Designing a minibinder against a Rhizobium glycosyltransferase

The target is a glycosyltransferase from Rhizobium.

Target sequence: MSFVGGISRHHGKAIPLLEYLAETTPIQFFGYGAKTLPRASPIRKRHNGEVWGPDMYRALARSRITVNRHINVAENNANNMRLYEATGVGSLLITDRKDNLGEIFDVGKEVVAYSSPEEAAELVRYYIDHPDEAEAIAKAGQARTLKDHTYKSRMEELKPILERYLEERG

Starting binder: SKAARIRELLAQLEAVQAEFDEGTRIIGALKDEGGEAADAGIDVQSALNEERRAEIDKLSRQIARLLNS

In silico complex, binder last:
Amino acid sequence: MSFVGGISRHHGKAIPLLEYLAETTPIQFFGYGAKTLPRASPIRKRHNGEVWGPDMYRALARSRITVNRHINVAENNANNMRLYEATGVGSLLITDRKDNLGEIFDVGKEVVAYSSPEEAAELVRYYIDHPDEAEAIAKAGQARTLKDHTYKSRMEELKPILERYLEERG
Amino acid sequence: SKAARIRELLAQLEAVQAEFDEGTRIIGALKDEGGEAADAGIDVQSALNEERRAEIDKLSRQIARLLNS
Repeated sequence: MSFVGGISRHHGKAIPLLEYLAETTPIQFFGYGAKTLPRASPIRKRHNGEVWGPDMYRALARSRITVNRHINVAENNANNMRLYEATGVGSLLITDRKDNLGEIFDVGKEVVAYSSPEEAAELVRYYIDHPDEAEAIAKAGQARTLKDHTYKSRMEELKPILERYLEERG
Repeated sequence: SKAARIRELLAQLEAVQAEFDEGTRIIGALKDEGGEAADAGIDVQSALNEERRAEIDKLSRQIARLLNS
């Protein structure tokens, strides 16, 4: 069960959430910036280093549950990639509730959303104790990503736009 | 021409993206299978997908530079 992302003191609002999860669940942390946290931080005690290259995908692939937090859902790319990377490898995604999340996934069936640190911890503990339910949601989320949120799917939407642009200029 | 070069890079990008998408599917299937052999396969495919992501980023930057030139 993992969190992969930025964990520095400059990530402000996320740090109390992650500290709460560290104290109340068996979560493991992967990401940059942990050294800026106090040495006594529960995040640092469970930190497995910065995850670069193969280690990142290995962490996601081996996690039955992946916790995510969006910094800025209105922006178009970086946080959304974690959604697809985790679900695509069959991890149960527990992520912060955002207005547009339902446009991407069937929330409650394909992914799970939380609105508070307490809810996130309750959901993590619940799905650790109910692995068949966790697996069913993870498989539905994976199926959705492999159908609708692959690189192929994104390129099929983009390619006509680029071809039209090139014809107008080429 | 610039358009011809962009189309060539797009073809290369699509090929690597297809490899990445397949690698993701294989990792998920191996996760479902479980066991030592499956874990080793996950390690291999994870390493390949990191290389593929780096190549996707490289090709995307090359295309962006040509679009802006």

Every structure and binding outcome described here is a computed prediction, not a measurement.

Step 1. The binder's Glu14 lies against target Met155 and forms a salt bridge with Lys159, while its Lys31 hydrogen-bonds to the target backbone at Ala61, Ser63 and Gly90. Does E14G+K31H make a better binder? Prediction: No, a far worse one, so the starting design remains the baseline. No reliable bound arrangement emerges. Glycine removes the salt bridge and may loosen the helix, and histidine probably lacks lysine's reach.

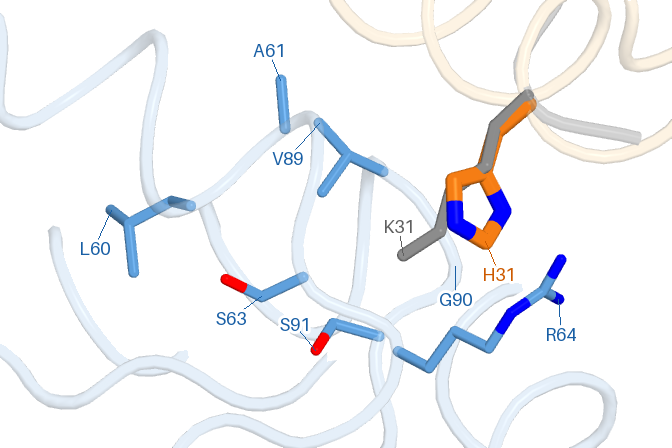
K31H near target Ala61, Ser63 and Gly90, with the old side chain gray, the new one orange and target residues blue. Here and below, any dashes link polar atoms that lie close in one sampled model; the text counts only contacts that most of the models share.

Step 2. The binder's Phe20 rests on target Tyr57 and Tyr151, and its Asp21 hydrogen-bonds to the backbone of Tyr151 and Lys152. Is F20Y+D21E at least as good as the baseline? Prediction: No, it falls far short. The binder cannot be placed with confidence. Glutamate may overshoot the backbone that aspartate reaches, or tyrosine's hydroxyl may fit poorly.

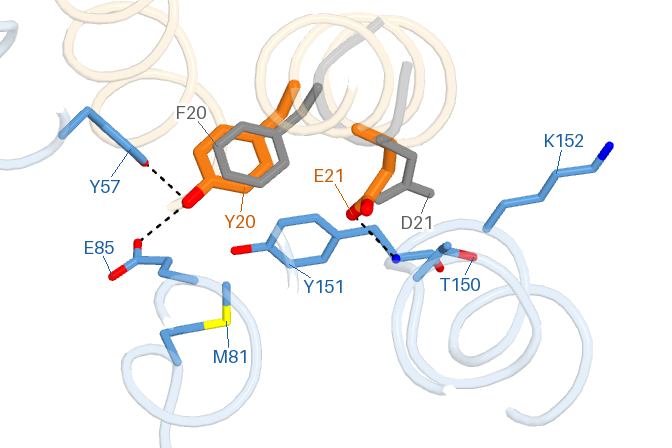
F20Y+D21E near target Tyr57, Thr150, Tyr151 and Lys152.

Step 3. On the binder's second helix, Ser46 touches target Tyr57, and Glu50 meets Gly53, Pro54 and Tyr57. Does S46A+E50D improve binding? Prediction: Yes, modelled binding goes up, and both swaps enter the baseline. Ala46 adds target Arg58, Asp50 keeps the same partners, and binder Asn49 now meets Tyr57, although Lys31 loses its bond to target Gly90. Alanine's preference for helices may help, but the contacts offer no clear explanation.

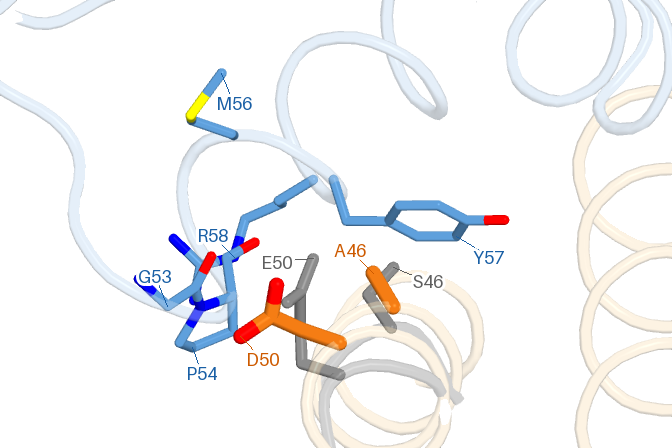
S46A+E50D beside target Gly53, Pro54, Tyr57 and Arg58.

Step 4. The binder's Gln17 lies against target Tyr151, and its Asn49 against Tyr57. Does Q17M+N49W sacrifice binding strength? Prediction: No, computed strength improves, and both swaps are kept. Met17 adds target Met155, and Trp49 spreads across Tyr57, Glu85 and Val89, while binder Phe20 loses touch with Tyr57. Both replacements probably bury more nonpolar surface than the amides do, though their contributions cannot be separated.

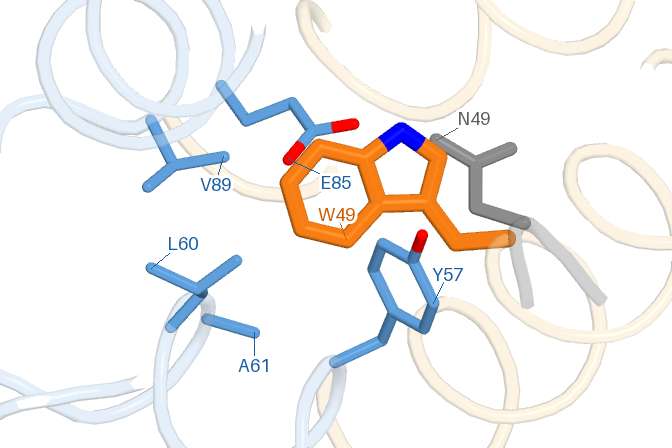
N49W among target Tyr57, Glu85 and Val89.

Step 5. In the binder's first helix, Thr24 sits on target Gly88, and Lys31 bonds to the backbone of Ala61 and Ser63. Does T24L+K31Q give the target a stronger partner? Prediction: No, it is expected to be a weaker one. Leu24 touches target Leu146 instead, and Gln31 bonds to the backbone of Val89. These contacts seem a poor trade for the old ones.

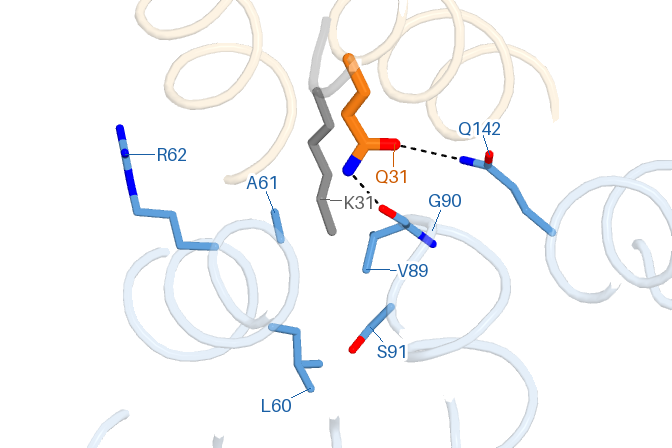
K31Q near target Ala61, Val89 and Gly90.

Step 6. Next to Lys31 and its backbone bonds, the binder's Asp32 forms a salt bridge with target Lys139. Does K31E+D32S make a better binder? Prediction: No, a much worse one. The complex has no dependable structure. Glutamate cannot donate hydrogen bonds to backbone carbonyls, and serine has no charge to offer Lys139, so either swap could be responsible.

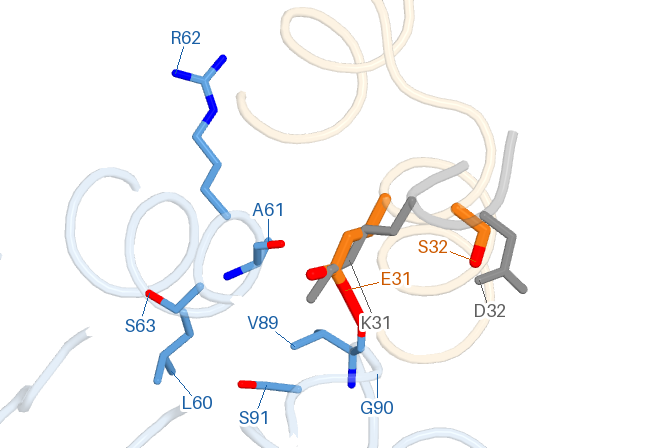
K31E+D32S with target Ala61, Arg62 and Ser63.

Step 7. The binder's Leu13 leans on target Met155, and its Lys31 both touches Ala61 and bonds to the backbone there. Does L13A+K31M hold level with the baseline? Prediction: No, it drops far below. How it would sit on the target is uncertain. Methionine mimics lysine's hydrocarbon stem without the charged tip, which may be the part that matters, but trimming Leu13 could also be costly.

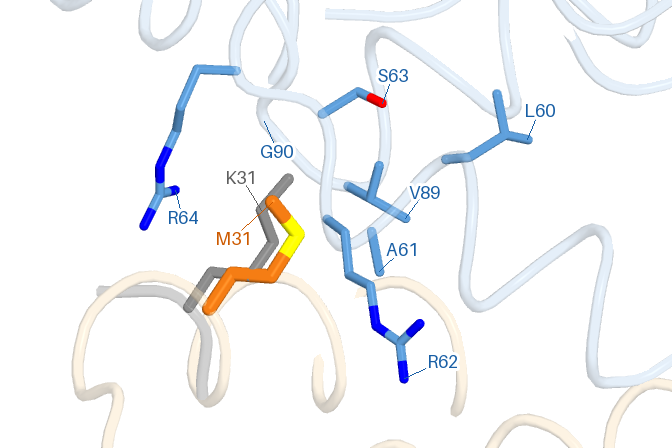
K31M near target Ala61, Ser63 and Val89.

Step 8. The binder's Ala47 has no steady partner in this baseline, while its Arg53 touches target Tyr57 and forms a salt bridge with Glu85. Does A47V+R53Q bind the target better? Prediction: Yes, modelled binding rises, and the pair joins the baseline. Val47 reaches target Pro54, and Gln53 hydrogen-bonds to Tyr151. Together, a nonpolar contact and a neutral hydrogen bond apparently outweigh the lost salt bridge.

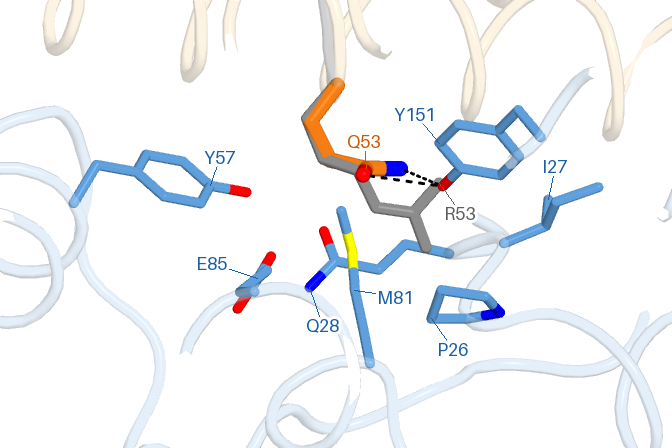
R53Q near target Tyr57, Glu85 and Tyr151, with the old binder laid onto the new pose.

Step 9. The binder's Ile56 rests against target Tyr151, and its Ala64 makes no lasting contact. Does I56K+A64M cost binding strength? Prediction: Yes, computed strength falls sharply. Neither new residue steadily engages the target. Contacts also shift elsewhere, with binder Ile27 moving from target Ala61 to Tyr57. Losing isoleucine's nonpolar cover on Tyr151 is a plausible cause.

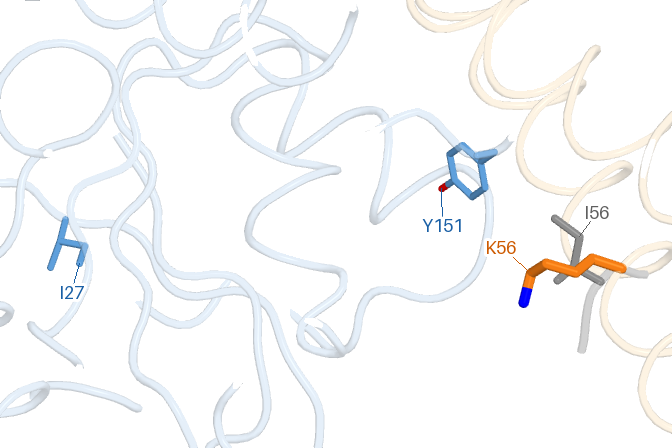
I56K with the target's Ile27 and Tyr151.

Step 10. The binder's Thr24 meets target Gly88, and its Ala46 meets Tyr57 and Arg58. Is T24I+A46E a stronger partner than the baseline? Prediction: No, it is modelled as weaker. Yet Ile24 adds target Tyr84 and Val89, and Glu46 adds Pro54 and a salt bridge with Arg58. Binder Ile27 loses target Ala61, perhaps because extra bulk shifts the fit, but the contacts do not readily explain the result.

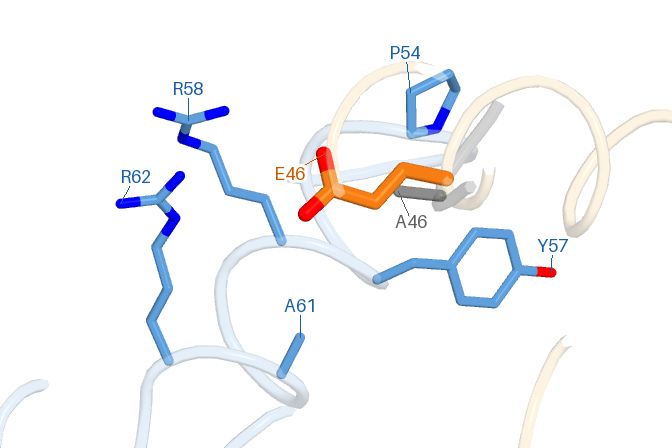
A46E beside target Pro54, Tyr57 and Arg58.

Step 11. The binder's Glu14 pairs with target Lys159 and touches Met155, while its Lys31 holds the backbone at Ala61 and Ser63. Does E14T+K31S make a better binder? Prediction: No, a worse one. Thr14 only grazes target Met155, and Ser31 scarcely reaches Ala61 and Val89. Both are polar, but they appear too short to replace the original interactions.

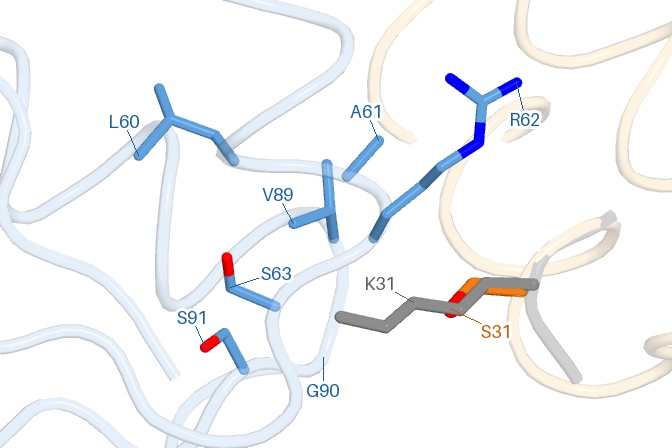
K31S near target Ala61, Ser63 and Val89.

Step 12. The binder's Arg7 lies on target Leu166 and forms a salt bridge with Glu163, while its Gly28 just brushes Val89 and Gln142. Does R7M+G28E at least match the baseline? Prediction: No, it misses by a wide margin. No trustworthy binding mode appears. Methionine gives up the charge pair, and glutamate may force a charged side chain into a tight space.

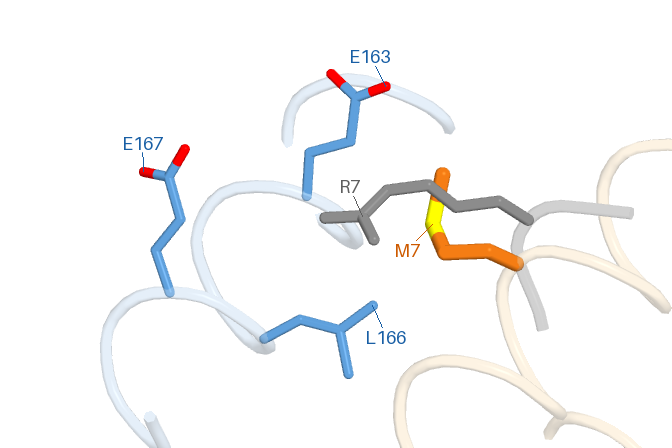
R7M beside target Glu163, Leu166 and Glu167.

Step 13. The binder's Asp43 forms salt bridges with target Arg58 and Arg62, and its Trp49 covers Tyr57, Glu85 and Val89. Does D43R+W49F give up binding strength? Prediction: Yes, a large loss is expected. The binder's position becomes uncertain. An arginine facing target arginines is likely to be repelled, and phenylalanine offers less surface than tryptophan.

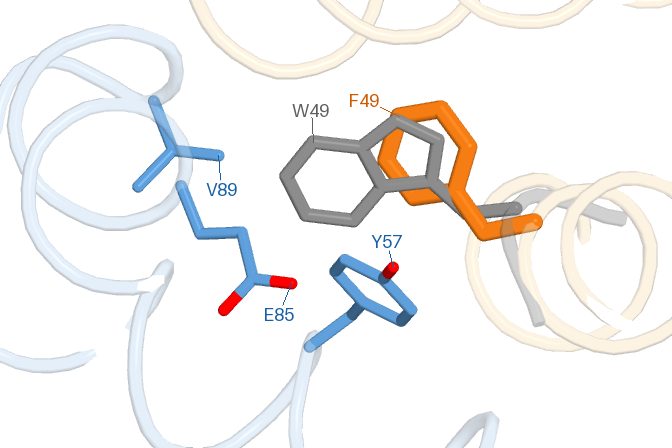
W49F among target Tyr57, Glu85 and Val89.

Step 14. The binder's Phe20 contacts target Tyr151, and its Asp50 sits against Gly53, Pro54 and Tyr57. Does F20L+D50V offer the target a stronger partner? Prediction: No, it is computed to be far weaker. Leu20 still meets Tyr151, but Val50 loses Tyr57, and contacts rearrange along both binder helices. Leucine may be a poor substitute for a flat ring, or branched valine may disturb the fit.

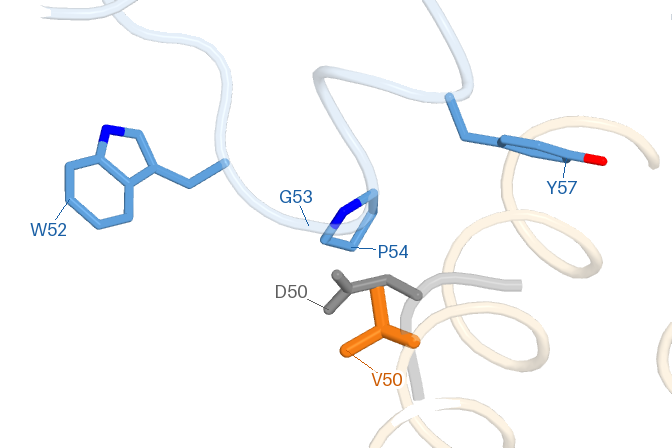
D50V beside target Gly53, Pro54 and Tyr57.

Step 15. The binder's Ala46 touches target Tyr57 and Arg58, and its Asp50 touches Gly53, Pro54 and Tyr57. Does A46S+D50E, which reverses step 3, make a better binder? Prediction: No, it is about the same, and the baseline keeps Ala46 and Asp50. Both restored residues meet those same partners. The earlier advantage may depend on neighbours that have since changed.

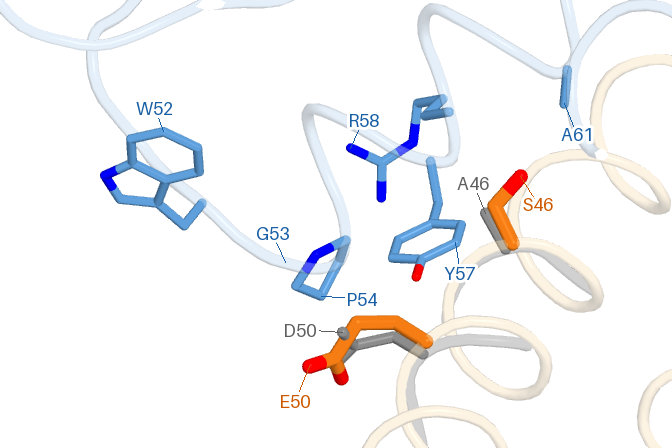
A46S+D50E near target Gly53, Pro54, Tyr57 and Arg58.

Step 16. The binder's Gly28 skims target Val89 and Gln142, a helical turn from Lys31 and its bonds to target Ala61 and Ser63. Does G28F+K31N clear the bar set by the baseline? Prediction: No, it falls far short. Phe28 meets target Gly88, Val89 and Leu146, and Asn31 bonds to the Val89 backbone instead. Meanwhile, binder Ile27, Asp32 and Asp39 lose their links to target Ala61, Lys139 and Arg62, respectively. The bulky ring, the missing lysine or both may unseat this region.

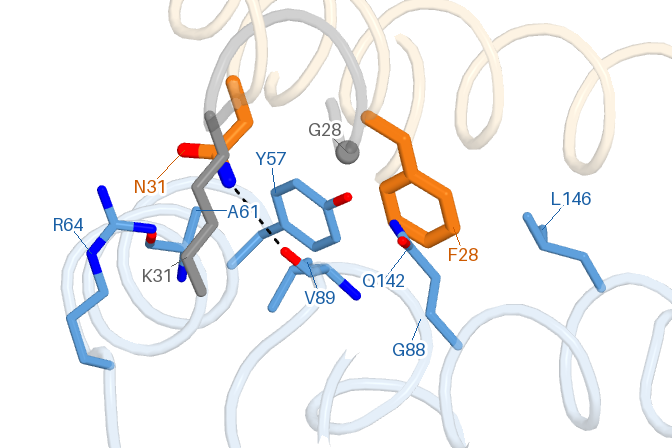
G28F+K31N near target Ala61, Gly88, Val89 and Leu146.

Step 17. The binder's Asp43 pairs with target Arg58 and Arg62, while its Asp57 has no regular partner. Does D43Y+D57Y sacrifice binding strength? Prediction: Yes, modelled strength declines. Tyr43 lies against Arg58, and the binder's new Tyr57 hardly reaches target Met81. Binder Asp39 picks up a salt bridge with Arg62, which apparently cannot make up for those lost.

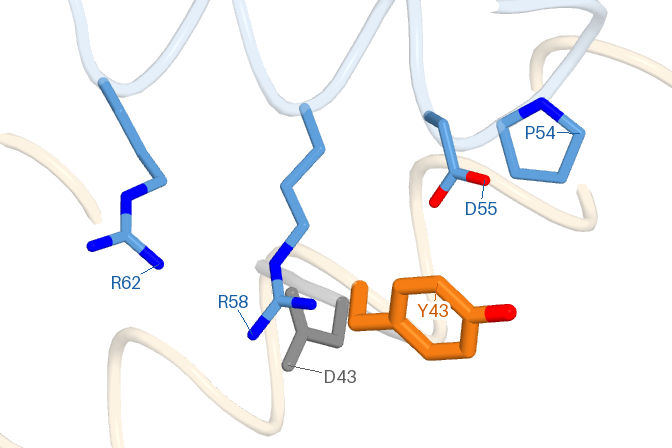
D43Y near target Pro54, Arg58 and Arg62.

The best design carries S46A+E50D, Q17M+N49W and A47V+R53Q. It is predicted to bind far better than the start, with a confidently modelled interface.

Final binder: SKAARIRELLAQLEAVMAEFDEGTRIIGALKDEGGEAADAGIDVQAVLWDERQAEIDKLSRQIARLLNS

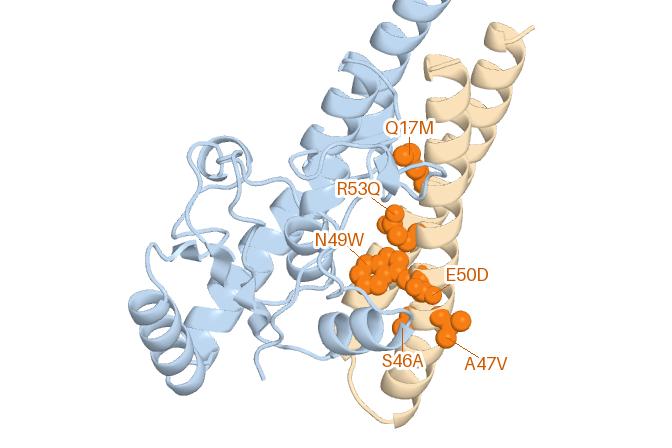
The final complex, with the target pale blue, the binder pale orange and side chains that differ from the start as orange spheres.

What, then, does this target want? On the binder's first helix, the predictions favor nonpolar side chains at Leu10, Leu13, Met17 and Phe20, along target Leu162, Met155 and Tyr151. They also favor keeping the charged residues around them: Arg7, Glu14 and Asp32 opposite target Glu163, Lys159 and Lys139, and Asp21 and Lys31 bonded to the target backbone. Every variant lacking Lys31 fares worse, although each also carries another swap.

On the second helix, the predictions favor an acid at 43 facing target Arg58 and Arg62, a compact nonpolar residue at 47 on Pro54, and a broad aromatic ring at 49 across Tyr57, Glu85 and Val89. Target Tyr151 is served by a neutral hydrogen-bonding side chain at 53 and a nonpolar one at 56. Binder positions 46 and 50 accept alanine with aspartate or serine with glutamate.

The changes to avoid appear to be removing charge pairs, shortening the side chains that reach the target backbone, and adding bulk at binder positions 24 and 28, even when it brings new contacts. Because all the swaps come in pairs, each preference at a single position remains an inference.